The target is the ribosome-associated translation inhibitor RaiA from Pseudomonadota: MQRPIQITFKDIPHSDAVETHIREKAAKLETFYPNIIGCHVTVELPHKHHHQGKQHNVRIDIKVPGSEIVVNRDKHEDIYVALRDAFDAAKRQVEEYGRKQRGDEASREKPATGGREPTED

The starting binder is a nanobody: QWQLVESGGGLVQAGGSLRLSCTASGFSISGMLLGWYRQTAGNEREWVAFIEPDGTTNYADSVKGRFTISRDNAKNTVYLQMNSLKPEDTAVYYCAAVRLRDGFEEHWGQGTPVTVSS

Modelled complex:
Amino acid sequence: MQRPIQITFKDIPHSDAVETHIREKAAKLETFYPNIIGCHVTVELPHKHHHQGKQHNVRIDIKVPGSEIVVNRDKHEDIYVALRDAFDAAKRQVEEYGRKQRGDEASREKPATGGREPTED
Amino acid sequence: QWQLVESGGGLVQAGGSLRLSCTASGFSISGMLLGWYRQTAGNEREWVAFIEPDGTTNYADSVKGRFTISRDNAKNTVYLQMNSLKPEDTAVYYCAAVRLRDGFEEHWGQGTPVTVSS
Repeated sequence: MQRPIQITFKDIPHSDAVETHIREKAAKLETFYPNIIGCHVTVELPHKHHHQGKQHNVRIDIKVPGSEIVVNRDKHEDIYVALRDAFDAAKRQVEEYGRKQRGDEASREKPATGGREPTED
Repeated sequence: QWQLVESGGGLVQAGGSLRLSCTASGFSISGMLLGWYRQTAGNEREWVAFIEPDGTTNYADSVKGRFTISRDNAKNTVYLQMNSLKPEDTAVYYCAAVRLRDGFEEHWGQGTPVTVSS
């Protein structure tokens, strides 16, 4: 990546183990698209009551040339699961971005009228 | 009272092998992210390996292919099999366990020294 991965812990203690886990997951994204400019991962525990609505918030912001990919996962009480699911979704979107970019370049040099496919699923 | 206790460290010749163990007491490692770290004097702690609750593993590039992390939830223990050891692997090795369900839970061991002689 062109910039260091940024990790923000909001309303939870900083953890070297969790930070390292996130850094290694983010580093794997670069194997799918080496031109990632930057990646910012935000991890937040809601301050809610212990019963309902205690959900971990994970947000991944990935900067790529000319665009930004944003993945959110909320409503998980287990932040490990939220992180896993968020990075799986980020991988799919980064792969889709890379395919569209190569396809658009291969098909046209002029401004395209309908080059973007909907993001996946 | 909770504890993580490392064992299996010691002095070994380059090219040799060691198996580190880390046993938890006072809590269960089931559902936890488990990791090994190492530290040399005057340096920051360096990540070595993770094993996720589903068994997925990941390794630092410097140890990939030589080290294997594993977990035995029934014995409440995480292992690090270290093969083809190099003098650069000399460090104090720490295990860590993290759970992020219904709050935040993090445990670190006290460390076990490993010395690899040339």

The site centers on two helical stretches of RaiA, one running from A17 to K28 and the other carrying I79, Y80 and R84. Beside them lie a loop containing I12, P13 and S15, and the acidic pair E77 and D78. Both chains are numbered sequentially, without an antibody numbering scheme. All structures and binding effects described here are computed, and none is measured. Each step makes one or more swaps in the parent sequence, the best design so far.

The first swap, D102G in CDR3, is strongly disfavored by the calculation. In the parent, D102 makes a backbone-to-backbone hydrogen bond with target E77, despite their like charges. The variant cannot be placed reliably on RaiA. Glycine could form the same bond, so its extra flexibility may be the problem.

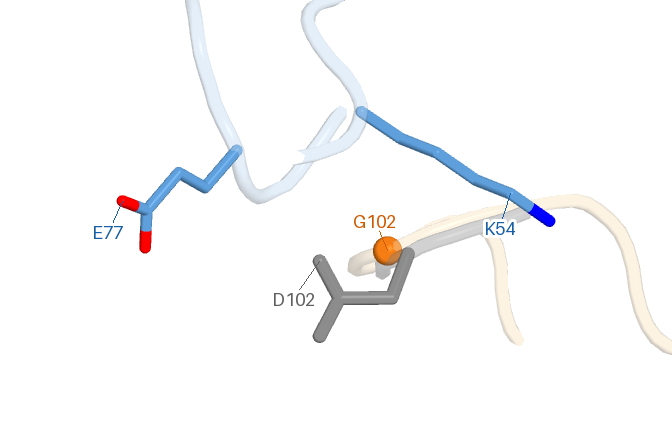
D102G near target K54 and E77, with the old side chain in gray, the new one in orange and target residues in blue. In every panel, a dashed line is a polar contact in that particular model; the discussion ignores those that don't recur across predictions.

P53L, in CDR2, is predicted to bind much worse. The proline rests against target Y80, whereas the leucine variant yields no dependable complex. Proline restricts the backbone and may help shape this loop.

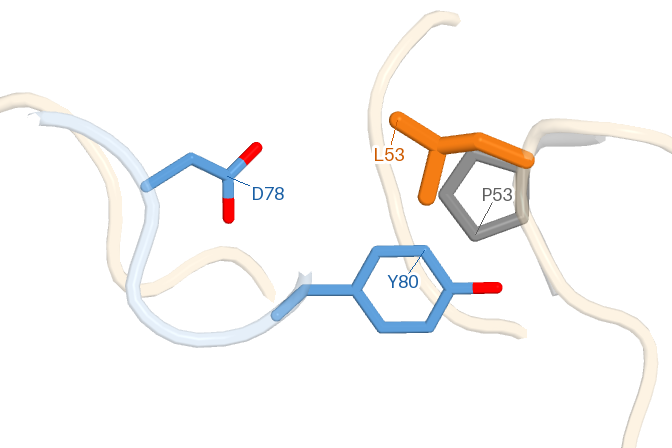
P53L beside target D78 and Y80.

G103A comes out behind in the prediction. This CDR3 glycine grazes target L45 and H56, while alanine holds no consistent contact. Elsewhere, binder E52 loses its hydrogen bond and packing with target Y80, and binder L33 gains contact with that ring. The cost may therefore be indirect.

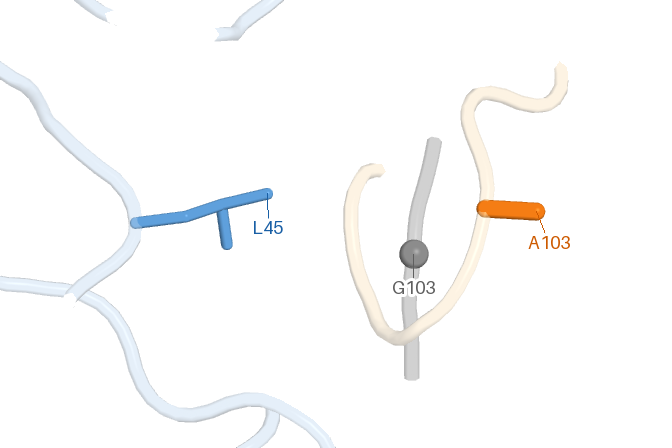
G103A with target L45.

The calculation heavily disfavors R101D. The CDR3 arginine lies against target D78, and with aspartate no convincing binding mode remains. Repulsion from the target's acidic pair is a likely cause.

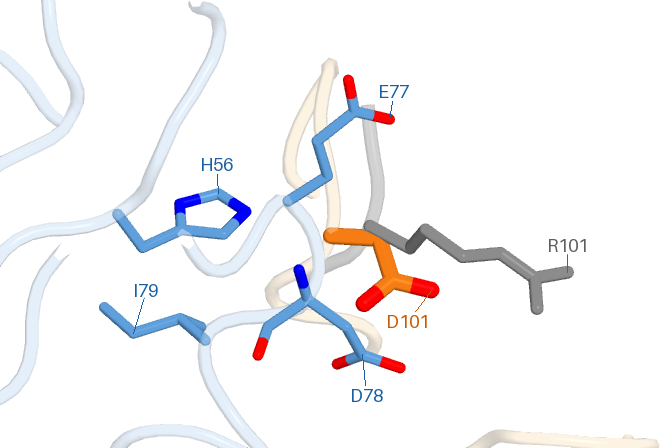
R101D overlaid on the parent's pose, with target H56, E77, D78 and I79.

The double swap F50H+N58K falls far behind in the prediction. In the parent's CDR2, F50 covers target T20 and H21 while N58 meets target K28. The variant's placement is uncertain, and neither swap can be blamed separately.

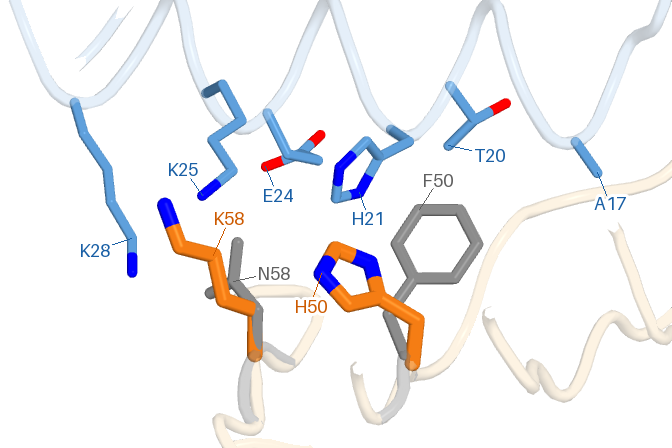
F50H+N58K overlaid on the parent's pose, with target T20, H21, K25 and K28.

T56G+N58L is predicted to be helpful, and the variant becomes the parent sequence. Leucine keeps the contact with target K28 and adds K25, plausibly because the hydrocarbon stems of lysines suit a nonpolar partner. Binder position 56 has no lasting contact before or after. Nearby, binder E52 gains a hydrogen bond to target H21, and binder D54 packs and hydrogen-bonds with target Y80. Binder Y37 leaves target A17, and the D102 backbone bond to target E77 lapses. The credit belongs to the pair.

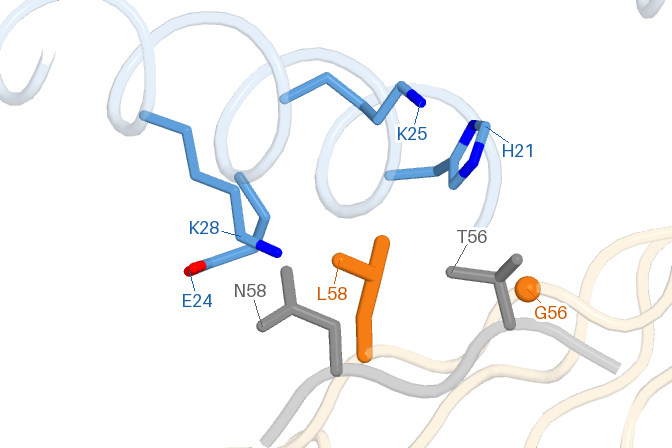
T56G+N58L with target H21, E24, K25 and K28.

G103L is predicted to be harmless, but offers no gain and is not kept. Glycine only brushes target L45, and leucine finds no steady partner. Since the smaller alanine is disfavored in the earlier parent, simple crowding cannot explain this position.

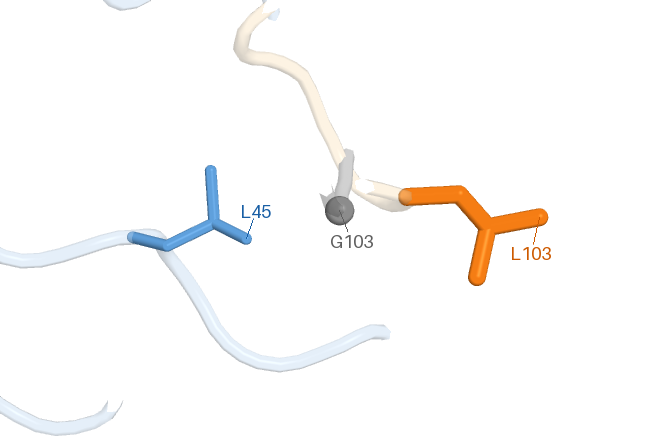
G103L with target L45.

With L58V, the nanobody is predicted to bind far worse. Leucine's packing against target K25 and K28 gives way to a marginal contact with E24. Both side chains are nonpolar, which suggests that the shorter, beta-branched valine lacks the necessary reach or shape.

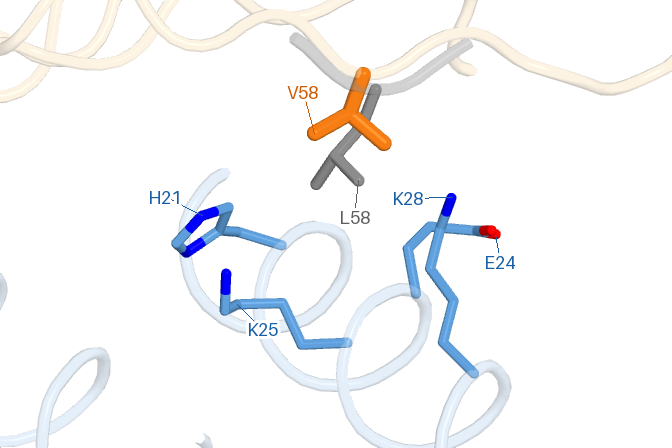
L58V facing target E24, K25 and K28.

R101K comes out level in the prediction, so arginine stays. Arginine now contacts both target E77 and D78, whereas lysine retains only D78. Binder D102 and G103 gain backbone hydrogen bonds to target E77 and H56, respectively. Together with the aspartate result, this suggests that either positive side chain suits the acidic patch.

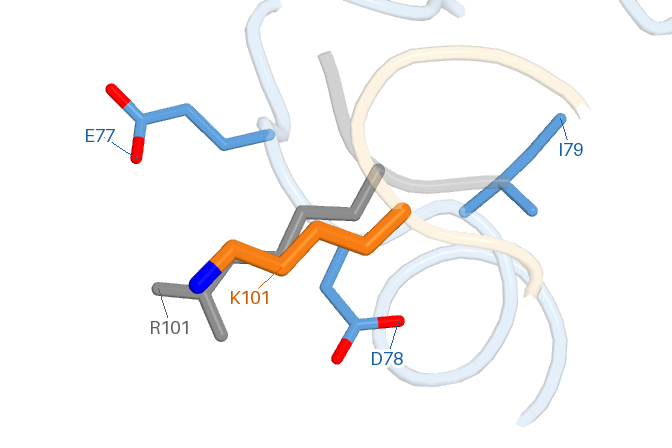
R101K beside target E77, D78 and I79.

P53Y is disfavored by the calculation. Tyrosine extends the contact from target Y80 to V81 and R84, and binder E52 gains a salt bridge to R84. However, binder D54 loses its hold on Y80, and binder F104 leaves target I12. Added contacts need not repay those displaced, and both replacements of P53 are consistent with a role in loop shape.

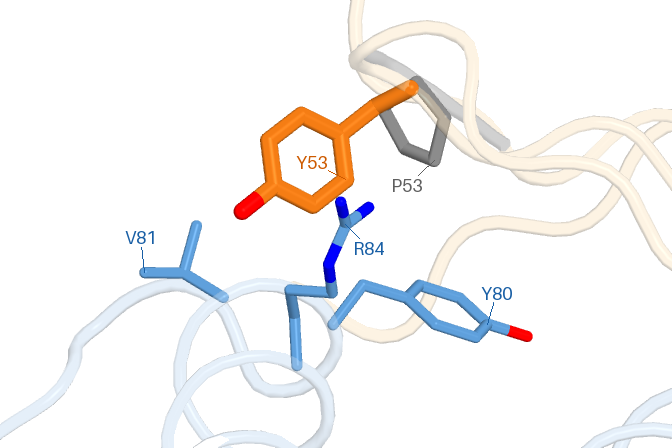
P53Y with target Y80, V81 and R84.

E52I is predicted to be very harmful. The CDR2 glutamate hydrogen-bonds to target H21, forms a salt bridge with K25 and lies against Y80. Isoleucine can supply neither polar interaction, which probably explains why the variant has no reliable docked position.

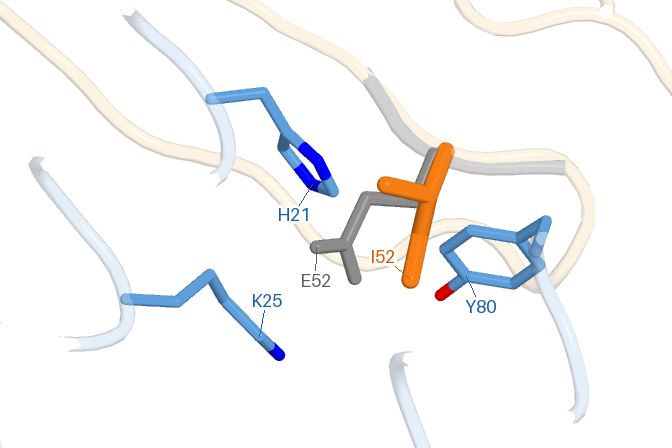
E52I overlaid on the parent's pose, with target H21, K25 and Y80.

F50T makes little difference to the prediction and is not carried forward. The phenyl ring spans target A17, T20 and H21, while threonine scarcely reaches H21. Framework residue Y37 of the binder regains target A17, perhaps compensating. A well-packed residue can thus be replaceable.

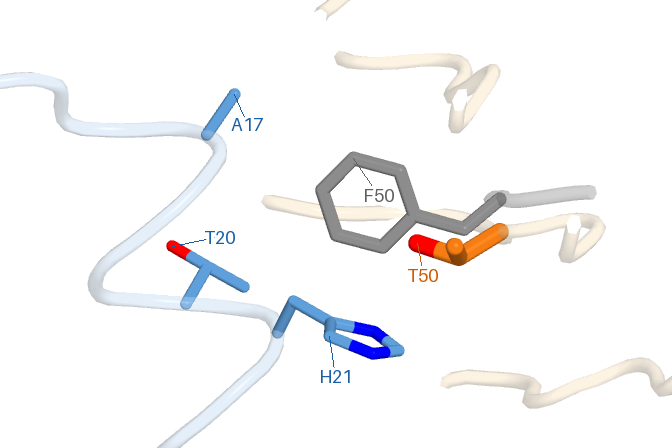
F50T opposite target A17, T20 and H21.

L33K comes out far behind in the prediction. This CDR1 leucine sits against target H21, and the lysine variant gives no trustworthy complex. The cost of burying a charge is a plausible reason.

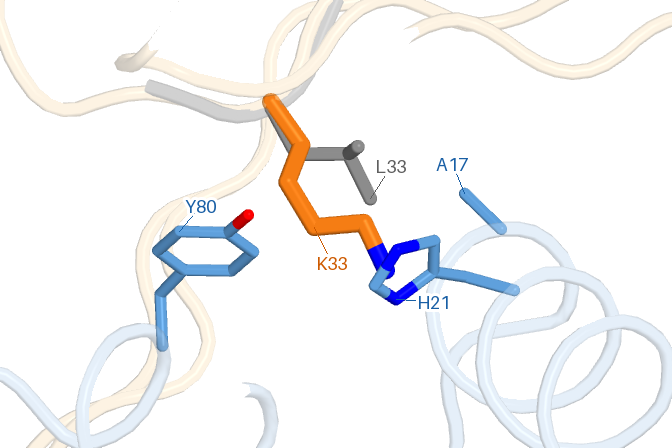
L33K overlaid on the parent's pose, with target A17, H21 and Y80.

F50R is strongly disfavored by the calculation. Where the parent's ring covers target A17, T20 and H21, the variant has no well-defined fit. Because threonine is tolerated, arginine's charge or length is a likelier cause than loss of the ring.

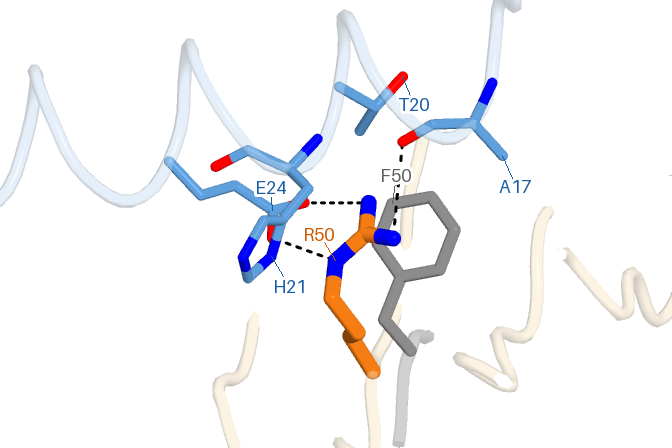
F50R overlaid on the parent's pose, with target A17, T20, H21 and E24.

E106V, in CDR3, is predicted to be harmless, and the parent sequence stands. Glutamate's hydrogen bond to target S15 is replaced by a faint touch, and binder L100 loses contact with target V18. That hydrogen bond appears to contribute little overall.

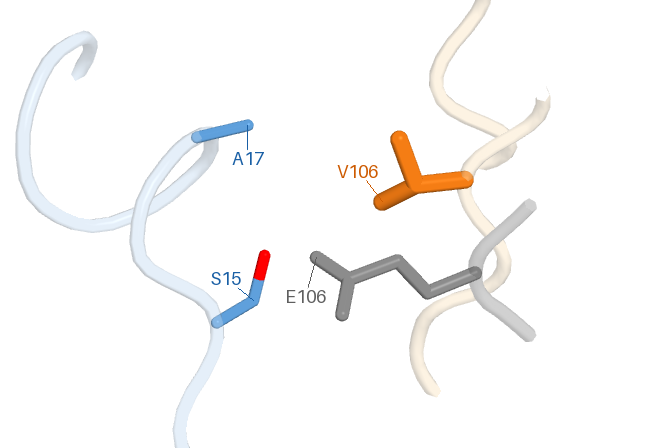
E106V near target S15 and A17.

F104I is favored by the calculation and joins the parent sequence. Phenylalanine contacts target I12, S15 and V18. Isoleucine keeps I12 and V18 and also reaches F9 and I79, while binder D102 recovers its backbone bond to target E77. The smaller, branched side chain seems to fit this hydrophobic cluster better than a flat ring.

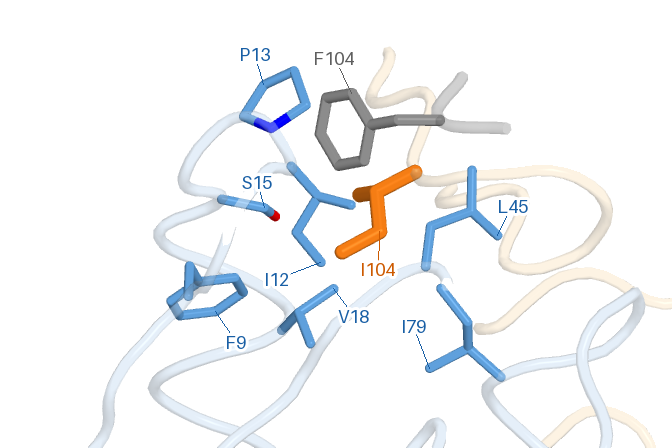
F104I among target F9, I12, S15, V18 and I79.

D54P+I104H is predicted to bind much worse. Binder D54 packs and hydrogen-bonds with target Y80 and forms a salt bridge with R84, whereas proline merely skims R84. Histidine leaves isoleucine's hydrophobic cluster for target P13 and S15. Binder L100 also loses its backbone bond to target I79. Either swap could be costly, and their shares cannot be separated.

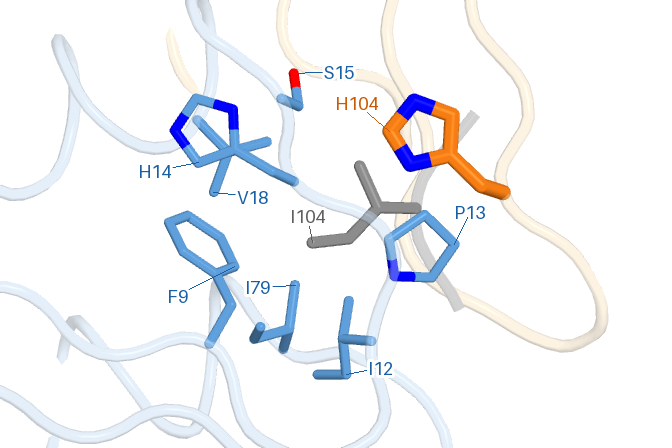
I104H with target F9, I12, P13, S15, V18 and I79.

E106T comes out ahead in the prediction and is kept. In this parent, glutamate hydrogen-bonds to target S15 and the backbone of A17, while threonine makes only glancing contact with S15. Binder L58 gains target E24, and binder R101 loses a salt bridge to target D78. These contacts do not readily explain the gain.

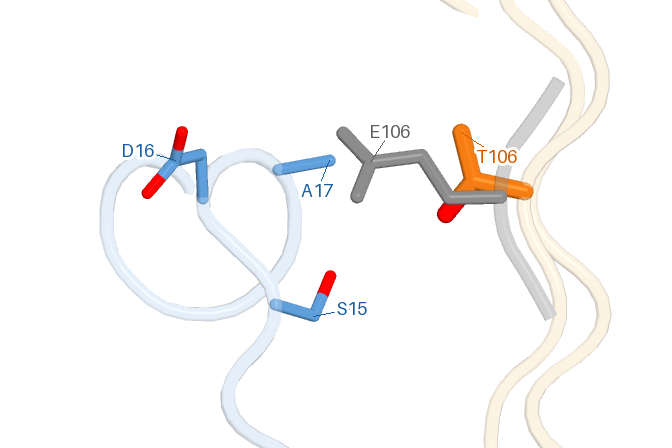
E106T near target S15, D16 and A17.

The best design of the series carries T56G+N58L+F104I+E106T and is predicted to bind far better than the start: QWQLVESGGGLVQAGGSLRLSCTASGFSISGMLLGWYRQTAGNEREWVAFIEPDGGTLYADSVKGRFTISRDNAKNTVYLQMNSLKPEDTAVYYCAAVRLRDGIETHWGQGTPVTVSS

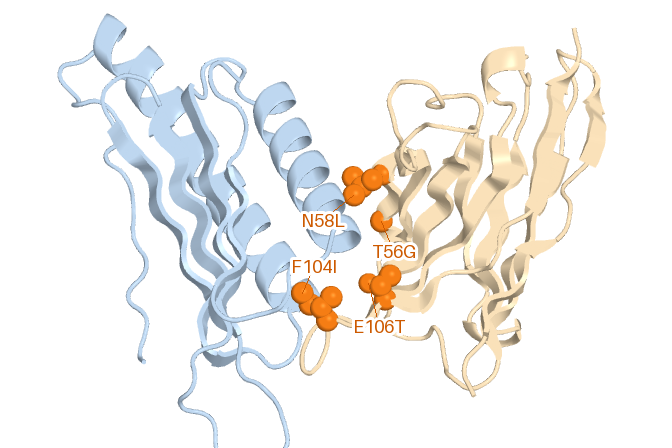
The whole final complex, with RaiA in pale blue, the nanobody in pale orange and side chains that differ from the start as orange spheres.

Along the target's helices, the predictions favor a mixture of nonpolar packing and acidic partners. Binder L33 covers target H21, framework W47 lies on target T20 and E24, and binder L58 reaches target E24 and K28. Glutamate at binder position 52 links target H21, K25 and Y80. Proline is preferred at 53, and the adjacent binder D54 engages target Y80 and R84, although its value is not tested alone. Position 50 accepts phenylalanine or threonine.

In CDR3, the favored design uses the backbones of L100 and D102 to bond with target I79 and E77. The predictions also favor a positive side chain at 101 beside the acidic pair, isoleucine at 104 against target F9, I12, V18 and I79, and threonine at 106. They argue against an acid at 101, lysine at 33, arginine at 50, isoleucine at 52, the shorter valine at 58 and glycine at 102.